A two-helix minibinder against a CheW-like protein

The target is a CheW-like domain-containing protein from Paracoccaceae: MTLAASHQIVITFSIGPQRLAIPATDLREIIDPLPTTRVPGAGDFAPWVVNVRGAVLPLGDLRLPLGINDPNPAERPEDARRFLVLEAVIGGEPTTVAVMADIVHEVATIPSTSIEPLPATSMWPSEFVEGLFKGPEGEFVLIPDLSAIFSAMAQRAAVA

The starting design is a minibinder of 63 residues: NLDELMIILIRLILRTMALGAAVIEARKAGSSELPRLKRMHARAFREYRYWNRKFKKELAAQQ

Computed backbone of the complex, before any changes:
């Protein structure tokens, strides 16, 4: 996260009822869902596999690492689902990954000073959240720590 | 055999990520394991590059 800028440009999306944001500069493209594969023997926390035009990428479902509950999944339109193809620094290296999104909203410009650290006593796992801000309807929008999340997924997949 | 190559590649991608995270933690801790972890990380990345080239060739041959 570049802290010198007075504003951050983010792309917002939802997983279940939770809004999230990532820096727009990390977004490579938004694509329709593609066929996915499970890593054989991997547990539920491990990433999926997707082939994006010859690039084999890990595909993350952020529900588990962020503890997101979606009690009414059937109420969400399936044709709104997208994969976000992102560049993230993971283990010190620029890495292309993908993230499942139930719906992608918009690009927004937010003041850097509106981004707050996650309190240690919050209900979200602080090791996987970079920060949060309030959206226009007063809802909390989480900025996930993709490096921490994908590192944890990789470590748990390697144990399996 | 693209399916087998995809599985090999994702396992190497995940291994490289896990080792990269371990290198970062070892550096923060001043661990004596740092040089060993860096070598393991570099090896995993080289293996990824080797198999990624094989995957790309096989993909092109089936196009």
């Amino acid at each position: 996260m570049t802290l010198a800028a007075s504003h951050q440009i983010v792309i917002t999306f939802s997983i279940g009822p939770q809004r999230l944001a990532i820096p727009a500069t990390d977004l490579r493209e938004i694509i329709d869902p593609l066929p996915t594969t499970r890593v054989p023997g991997a547990g539920d926390f491990a990433p999926w596999v997707v082939n994006v035009r010859g690039a084999v990428l890990p595909l993350g479902d952020l529900r588990l690492p962020l503890g997101i509950n979606d009690p009414n999944p059937a109420e969400r339109p399936e044709d709104a689902r997208r994969f976000l193809v992102l560049e993230a620094v993971i283990g010190g290296e620029p890495t292309t990954v993908a993230v499942m999104a139930d719906i992608v909203h918009e690009v927004a410009t937010i003041p850097s000073t509106s981004i707050e650290p996650l309190p240690a006593t919050s209900m979200w796992p602080s090791e996987f959240v970079e920060g949060l801000f309030k959206g226009p309807e007063g809802e909390f929008v989480l900025i996930p720590d993709l490096s921490a999340i994908f590192s944890a997924m990789a470590q748990r997949a390697a144990v399996a | 055999n693209l399916d087998e190559l995809m599985i090999i590649l994702i396992r190497l991608i995940l291994r490289t990520m896990a080792l990269g995270a371990a290198v970062i933690e070892a550096r923060k801790a001043g661990s004596s394991e740092l040089p060993r972890l860096k070598r393991m990380h570099a090896r995993a990345f080289r293996e990824y590059r080797y198999w990624n080239r094989k995957f790309k060739k096989e993909l092109a041959a089936q196009q």

The site is largely nonpolar. Target strands supply V49, V56, P58 and I90, loops add V39, P40 and P47, and a helix presents F150 and A154. Among these lie the target's polar T37, N51, E93, T95, S151 and Q155, and its loop glycines G54 and G91.

The binder's first helix lies across the site, making contact through M6, I7, L9, I10, R11, I13, L14, M17, A18 and I24. Its second helix contributes H41, F55 and K56. All structures and binding outcomes described here are computed, and none is measured. Each mutant is made from, and compared with, the working design, meaning the best sequence up to that point.

The first mutation, L59->W, replaces a leucine near the end of the second helix that only grazes target G54. The mutant is expected to be a weaker binder. The tryptophan rests against target R53 and G54, but the binder shifts. Although some contacts form elsewhere, binder M6, I7 and I10 lose target N51, P40 and P58, respectively. Accommodating the large ring probably costs more along the first helix than it returns.

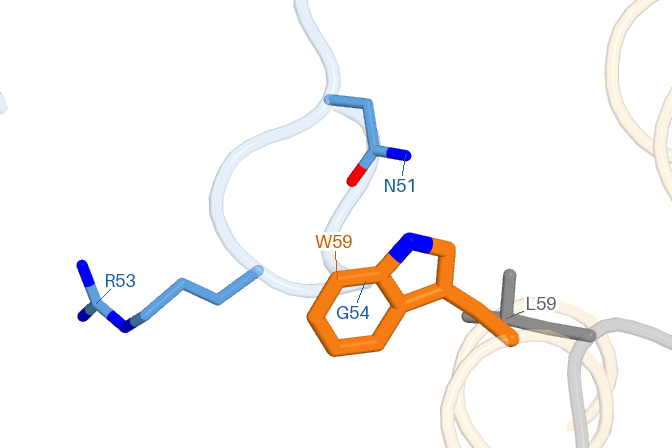
L59->W beside target N51, R53 and G54, with the old side chain in gray, the new one in orange and target residues in blue. Here and below, any dashes link polar atoms that lie close in one sampled model; the text follows the consensus of the predictions, so the two can differ.

L9->R and K56->R come together. Binder L9 lies against target V56, and binder K56 donates a hydrogen bond to the backbone of target G54. A much weaker binder is expected, and the mutant cannot be placed reliably on the target. A charged group facing a valine is a plausible cause, though the two mutations are not tested separately.

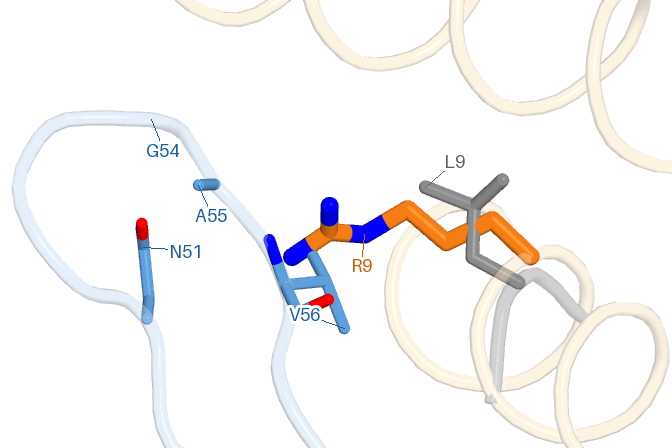
L9->R, laid onto the working design's pose, near target N51, G54, A55 and V56.

I10->V removes one carbon from an isoleucine seated among target V39, V49 and P58. This mutant is expected to be a far weaker binder. The valine keeps the same partners, while binder M6 gains target V56 and binder M17 gains target T95. The contacts do not explain so large a loss.

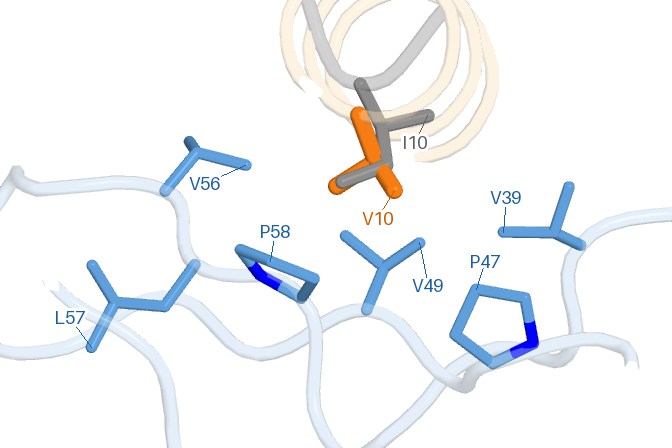
I10->V among target V39, P47, V49 and P58.

G20->E puts a side chain on the first helix where a glycine lightly brushes target G91. The result is expected to be a much weaker binder, and no dependable bound structure emerges. There may be too little room beside the target loop for a glutamate and the water its charge requires, and target E93 could repel it.

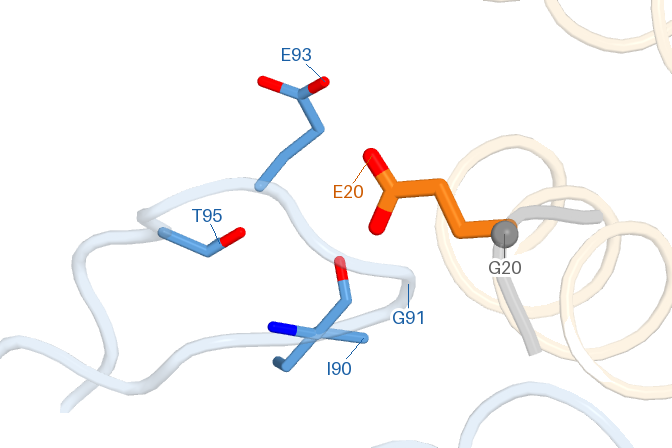
G20->E near target I90, G91, E93 and T95.

The next mutant combines I7->V with L9->P, at positions that touch target P40 and V56, respectively. It too is expected to be a far weaker binder, with no well-defined position on the target. Proline is the likelier culprit, because it lacks the amide hydrogen that a helix uses for backbone bonding, but the shorter residue at position 7 may contribute.

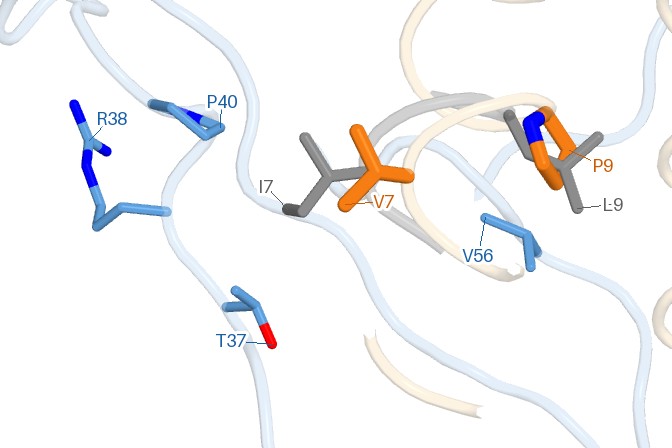
I7->V and L9->P with target T37, R38, P40 and V56.

A21->T enlarges an alanine that just reaches target G91, S151 and Q155. Predicted binding is about the same, and the alanine stays. The threonine forms a hydrogen bond to target S151. Such a bond may simply replace those that both hydroxyls would otherwise make with water.

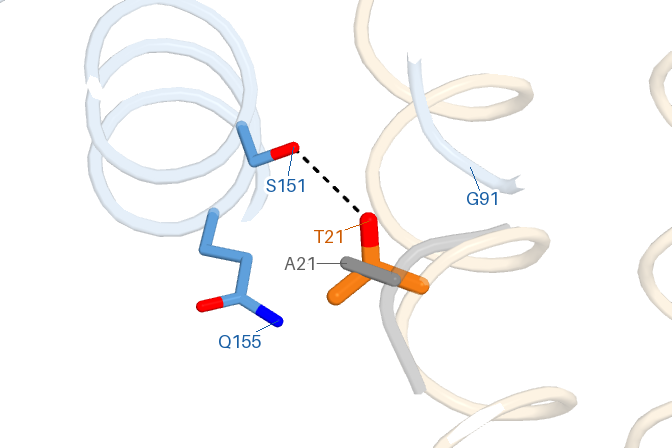
A21->T near target G91, S151 and Q155.

D3->E and I10->G are made together on the first helix. The aspartate has no lasting contact with the target, whereas the isoleucine sits against target V39, V49 and P58. This mutant is expected to be a stronger binder, and it becomes the working design. The glutamate lies against target T37 and hydrogen-bonds to it, while the glycine only skims target V39 and V49. Neighbors take up that surface, with binder M6 gaining target V49 and V50 and binder L14 gaining target V39. Binder R11 loses its hydrogen bond to the backbone of target P40.

Removing the side chain at position 10 may let the helix settle differently. The result with valine shows that smaller is not automatically better there, however, and neither mutation of the pair is tested alone.

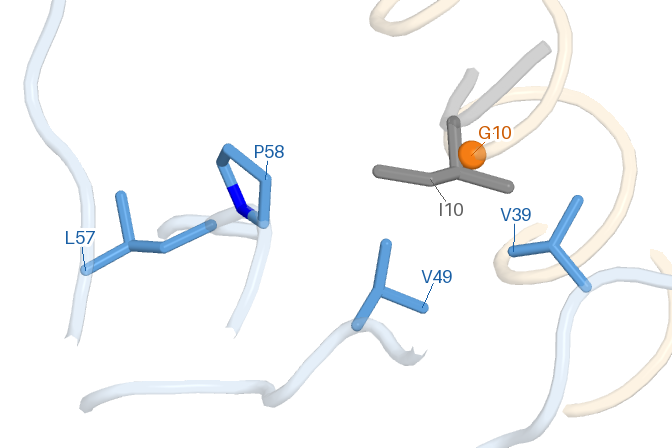
I10->G facing target V39, V49, L57 and P58.

R11->W and I13->F introduce two aromatic rings. The arginine now makes only glancing contact with target V39 and P40, and the isoleucine covers target V56 and P58. The pair is expected to give a much weaker binder. The tryptophan meets target V39, G41 and A42 and hydrogen-bonds to the backbone of target P40. The phenylalanine trades target V56 for F150, and binder M17 loses target P58. One ring or both may disturb the fit of the helix in a way that the added contacts cannot repay.

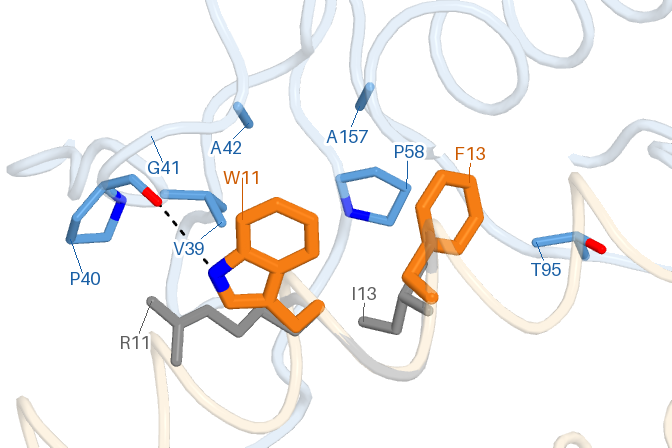
R11->W and I13->F with target V39, P40, G41, A42 and P58.

E3->N replaces the glutamate that hydrogen-bonds to target T37. No appreciable change in binding is expected, and the glutamate is retained. The asparagine hardly reaches the threonine, and binder M6 picks up target V56. The hydrogen bond therefore seems dispensable, which suggests that the earlier gain arose from the glycine or from removal of the aspartate.

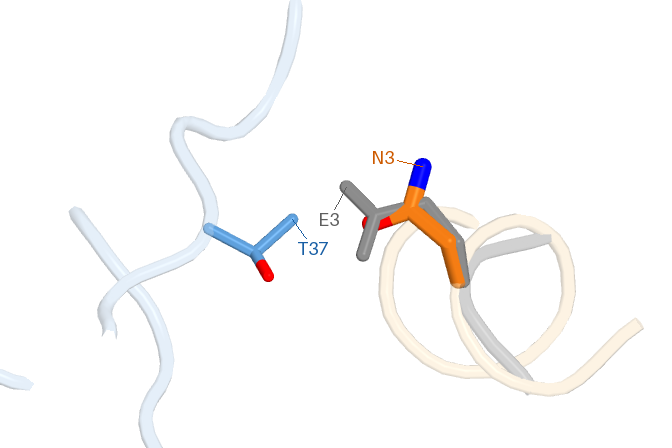
E3->N beside target T37.

M6->V and G10->W redistribute bulk between successive helical turns. The methionine spreads over target T37, V49, V50 and N51, and the glycine lies just within reach of target V39 and V49. A far weaker binder is expected, and its bound arrangement is uncertain. Tryptophan could hold the helix off the surface, and valine probably cannot span the patch that methionine covers. Either might account for the loss.

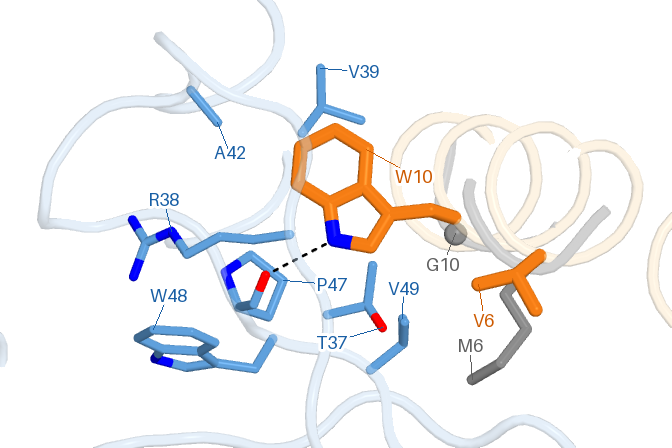
G10->W and M6->V with target T37, V39, P47, W48 and V49.

F45->K changes a phenylalanine on the second helix that has no persistent partner on the target. The mutant is expected to be a stronger binder, and the lysine joins E3 and G10 in the working design. It forms a salt bridge with target E93, and the other contacts are unchanged. The gain most likely comes from placing a flexible, positively charged side chain within reach of the carboxylate without disturbing the nonpolar packing.

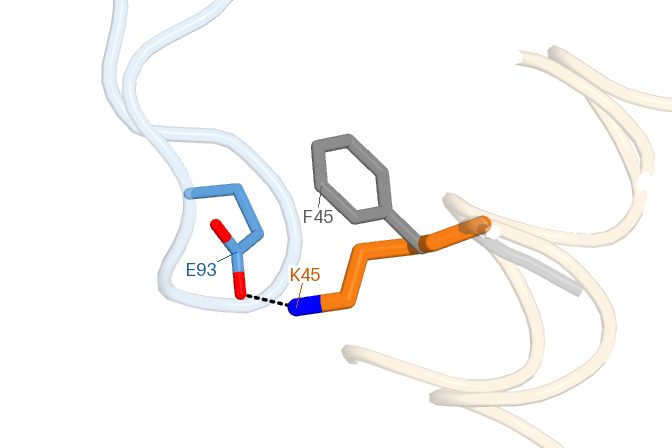
F45->K opposite target E93.

L59->V shortens a leucine in marginal contact with target N51 and G54. The mutant is expected to bind about as well as the working design, which keeps its leucine. The valine makes no sustained contact, while binder K56 settles against target G54. Position 59 apparently adds little, although a residue as large as tryptophan can interfere.

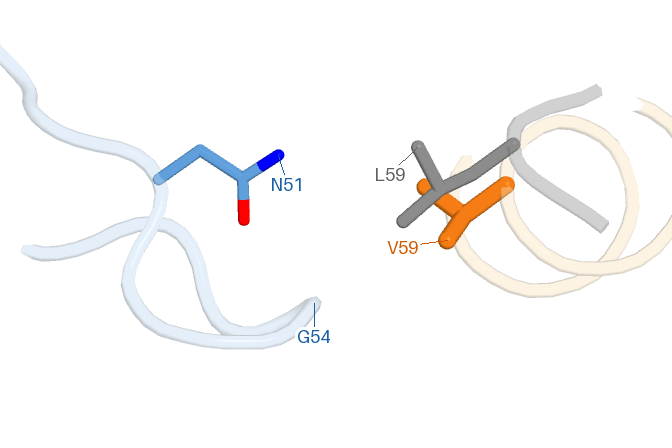
L59->V near target N51 and G54.

L9->F is paired with M17->Y. The leucine touches target V56, and the methionine fits among target P58, I90, F150 and A154. This combination is expected to be a much weaker binder. The phenylalanine stays on target V56, and binder L59 gains target G54. The tyrosine keeps most of the methionine's partners, but loses target F150 and hydrogen-bonds to target T95. A rigid ring with a polar tip may suit this hollow less well than a flexible chain, though the added bulk at position 9 could also be responsible.

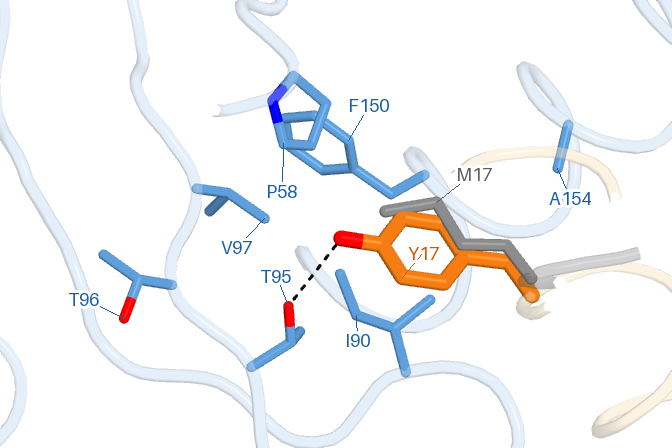
M17->Y among target P58, I90, T95, F150 and A154.

L14->F and F55->S alter one residue on each helix. The leucine contacts target V39, P47 and A154, and the phenylalanine covers target N51, G54 and V56. Expected binding is essentially unchanged, and neither mutation is kept. The serine leaves the interface, while the new ring at position 14 extends to target W48, V49 and P58. Binder L59 also engages target N51 and G54, and binder K45 adds close packing against target E93. These gains may offset the loss at position 55.

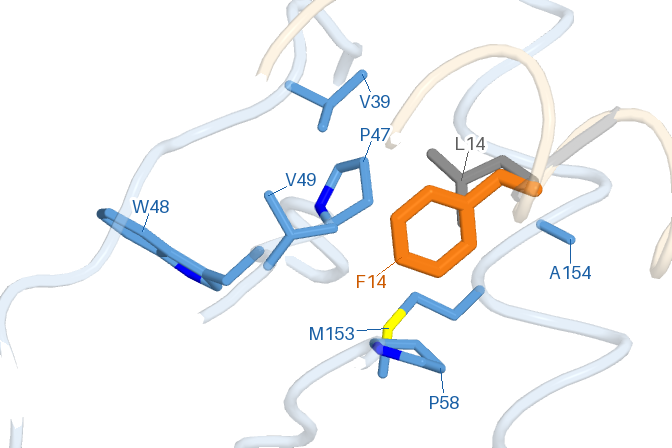
L14->F among target V39, P47, W48, V49, P58 and A154.

L14->M, made alone, replaces the same leucine between target V39, P47 and A154. The mutant is expected to be neither a stronger nor a weaker binder, so leucine remains. The methionine gives up target V39 and reaches target A157, while binder M17 loses target F150. This part of the site appears to accept nonpolar side chains of several shapes.

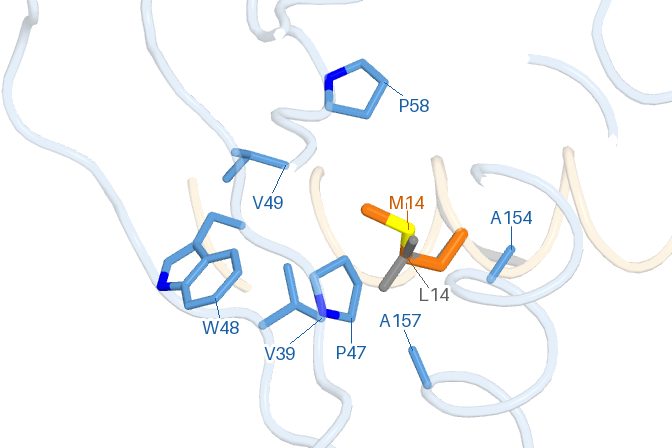
L14->M with target V39, P47, A154 and A157.

H41->R exchanges a second-helix histidine that leans on target E93. The prediction is for similar binding, and the mutation is not carried forward. The arginine makes a salt bridge with target E93 and a hydrogen bond to the backbone of target G91. With binder K45 already paired to that glutamate, a second positive charge may have little to add.

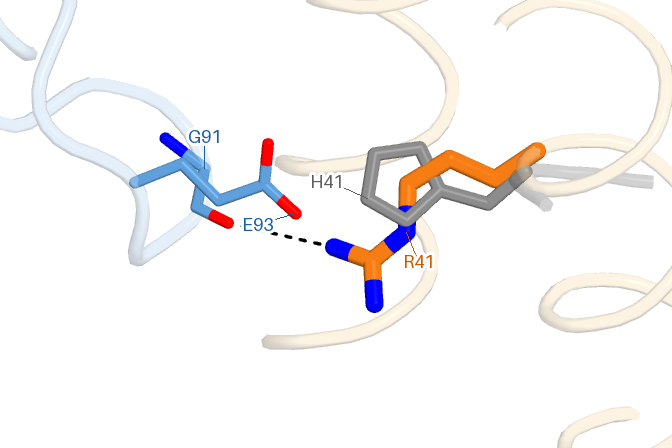
H41->R beside target G91 and E93.

F55->L removes the aromatic ring that lies over target N51, G54 and V56. A weaker binder is expected. The leucine makes only faint contact with target G54 and V56, so the reach and flat face of the ring seem to matter. This supports the idea that the serine tried here carries a cost that is masked in the double mutant.

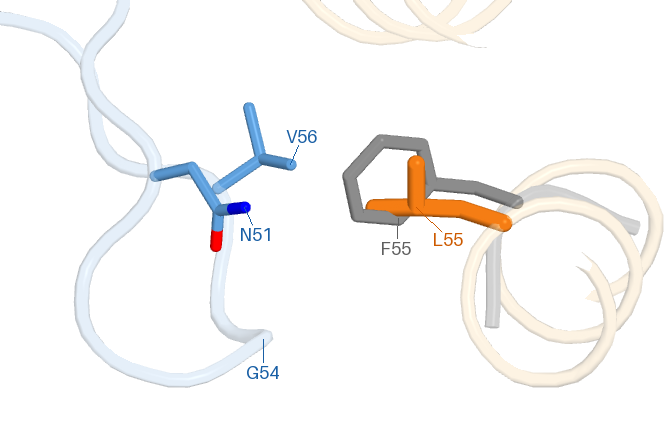
F55->L over target N51, G54 and V56.

L14->M is now combined with H41->Y, replacing the leucine against target V39, P47 and A154 and the histidine against target E93. The mutant is expected to be a comparable binder, and the working design stands. The methionine keeps the leucine's partners and adds target A157, the tyrosine hydrogen-bonds to target E93, and binder M17 again loses target F150. Both positions seem tolerant, as their single mutants also suggest.

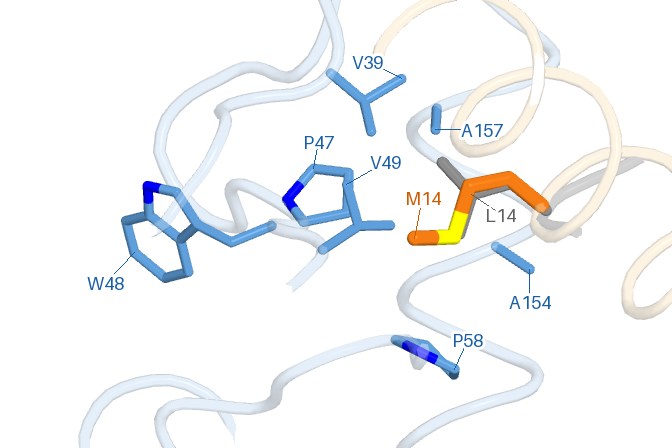
L14->M in the double mutant, with target V39, P47, A154 and A157.

The best design of the series carries D3->E, I10->G and F45->K. Its interface is predicted with confidence, and it is expected to be a much stronger binder than the starting design. Its sequence is: NLEELMIILGRLILRTMALGAAVIEARKAGSSELPRLKRMHARAKREYRYWNRKFKKELAAQQ

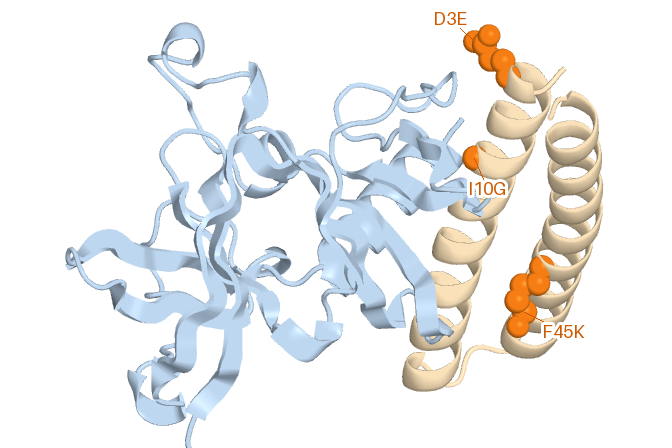
The whole final complex, with the target in pale blue, the binder in pale orange and the side chains that differ from the start as orange spheres.

For this target, the predictions favor a closely fitted helix with a mostly aliphatic face. Binder M6 and I7 cover the patch from target T37 and P40 to N51, binder L9 and I13 rest on target V56, and binder L14 bridges target V39, P47 and A154. Binder M17 fills the space among target P58, I90 and F150, with binder A18 and I24 continuing the face. Glycine is favored at position 10, in the company of glutamate or asparagine at position 3. From the second helix, the predictions favor a phenylalanine at position 55 over target G54 and V56, and a lysine at position 45 paired with target E93.

Binder positions 3, 14, 21 and 41 allow some variation, and extra hydrogen bonds by themselves bring no clear predicted benefit. The predictions disfavor valine at position 10, glutamate in place of G20, leucine at 55 and tryptophan at 59. On the less direct evidence of double mutants, they also argue against a charge or proline at position 9, a shortened residue at 6, and aromatic rings at 9, 10, 11, 13 or 17.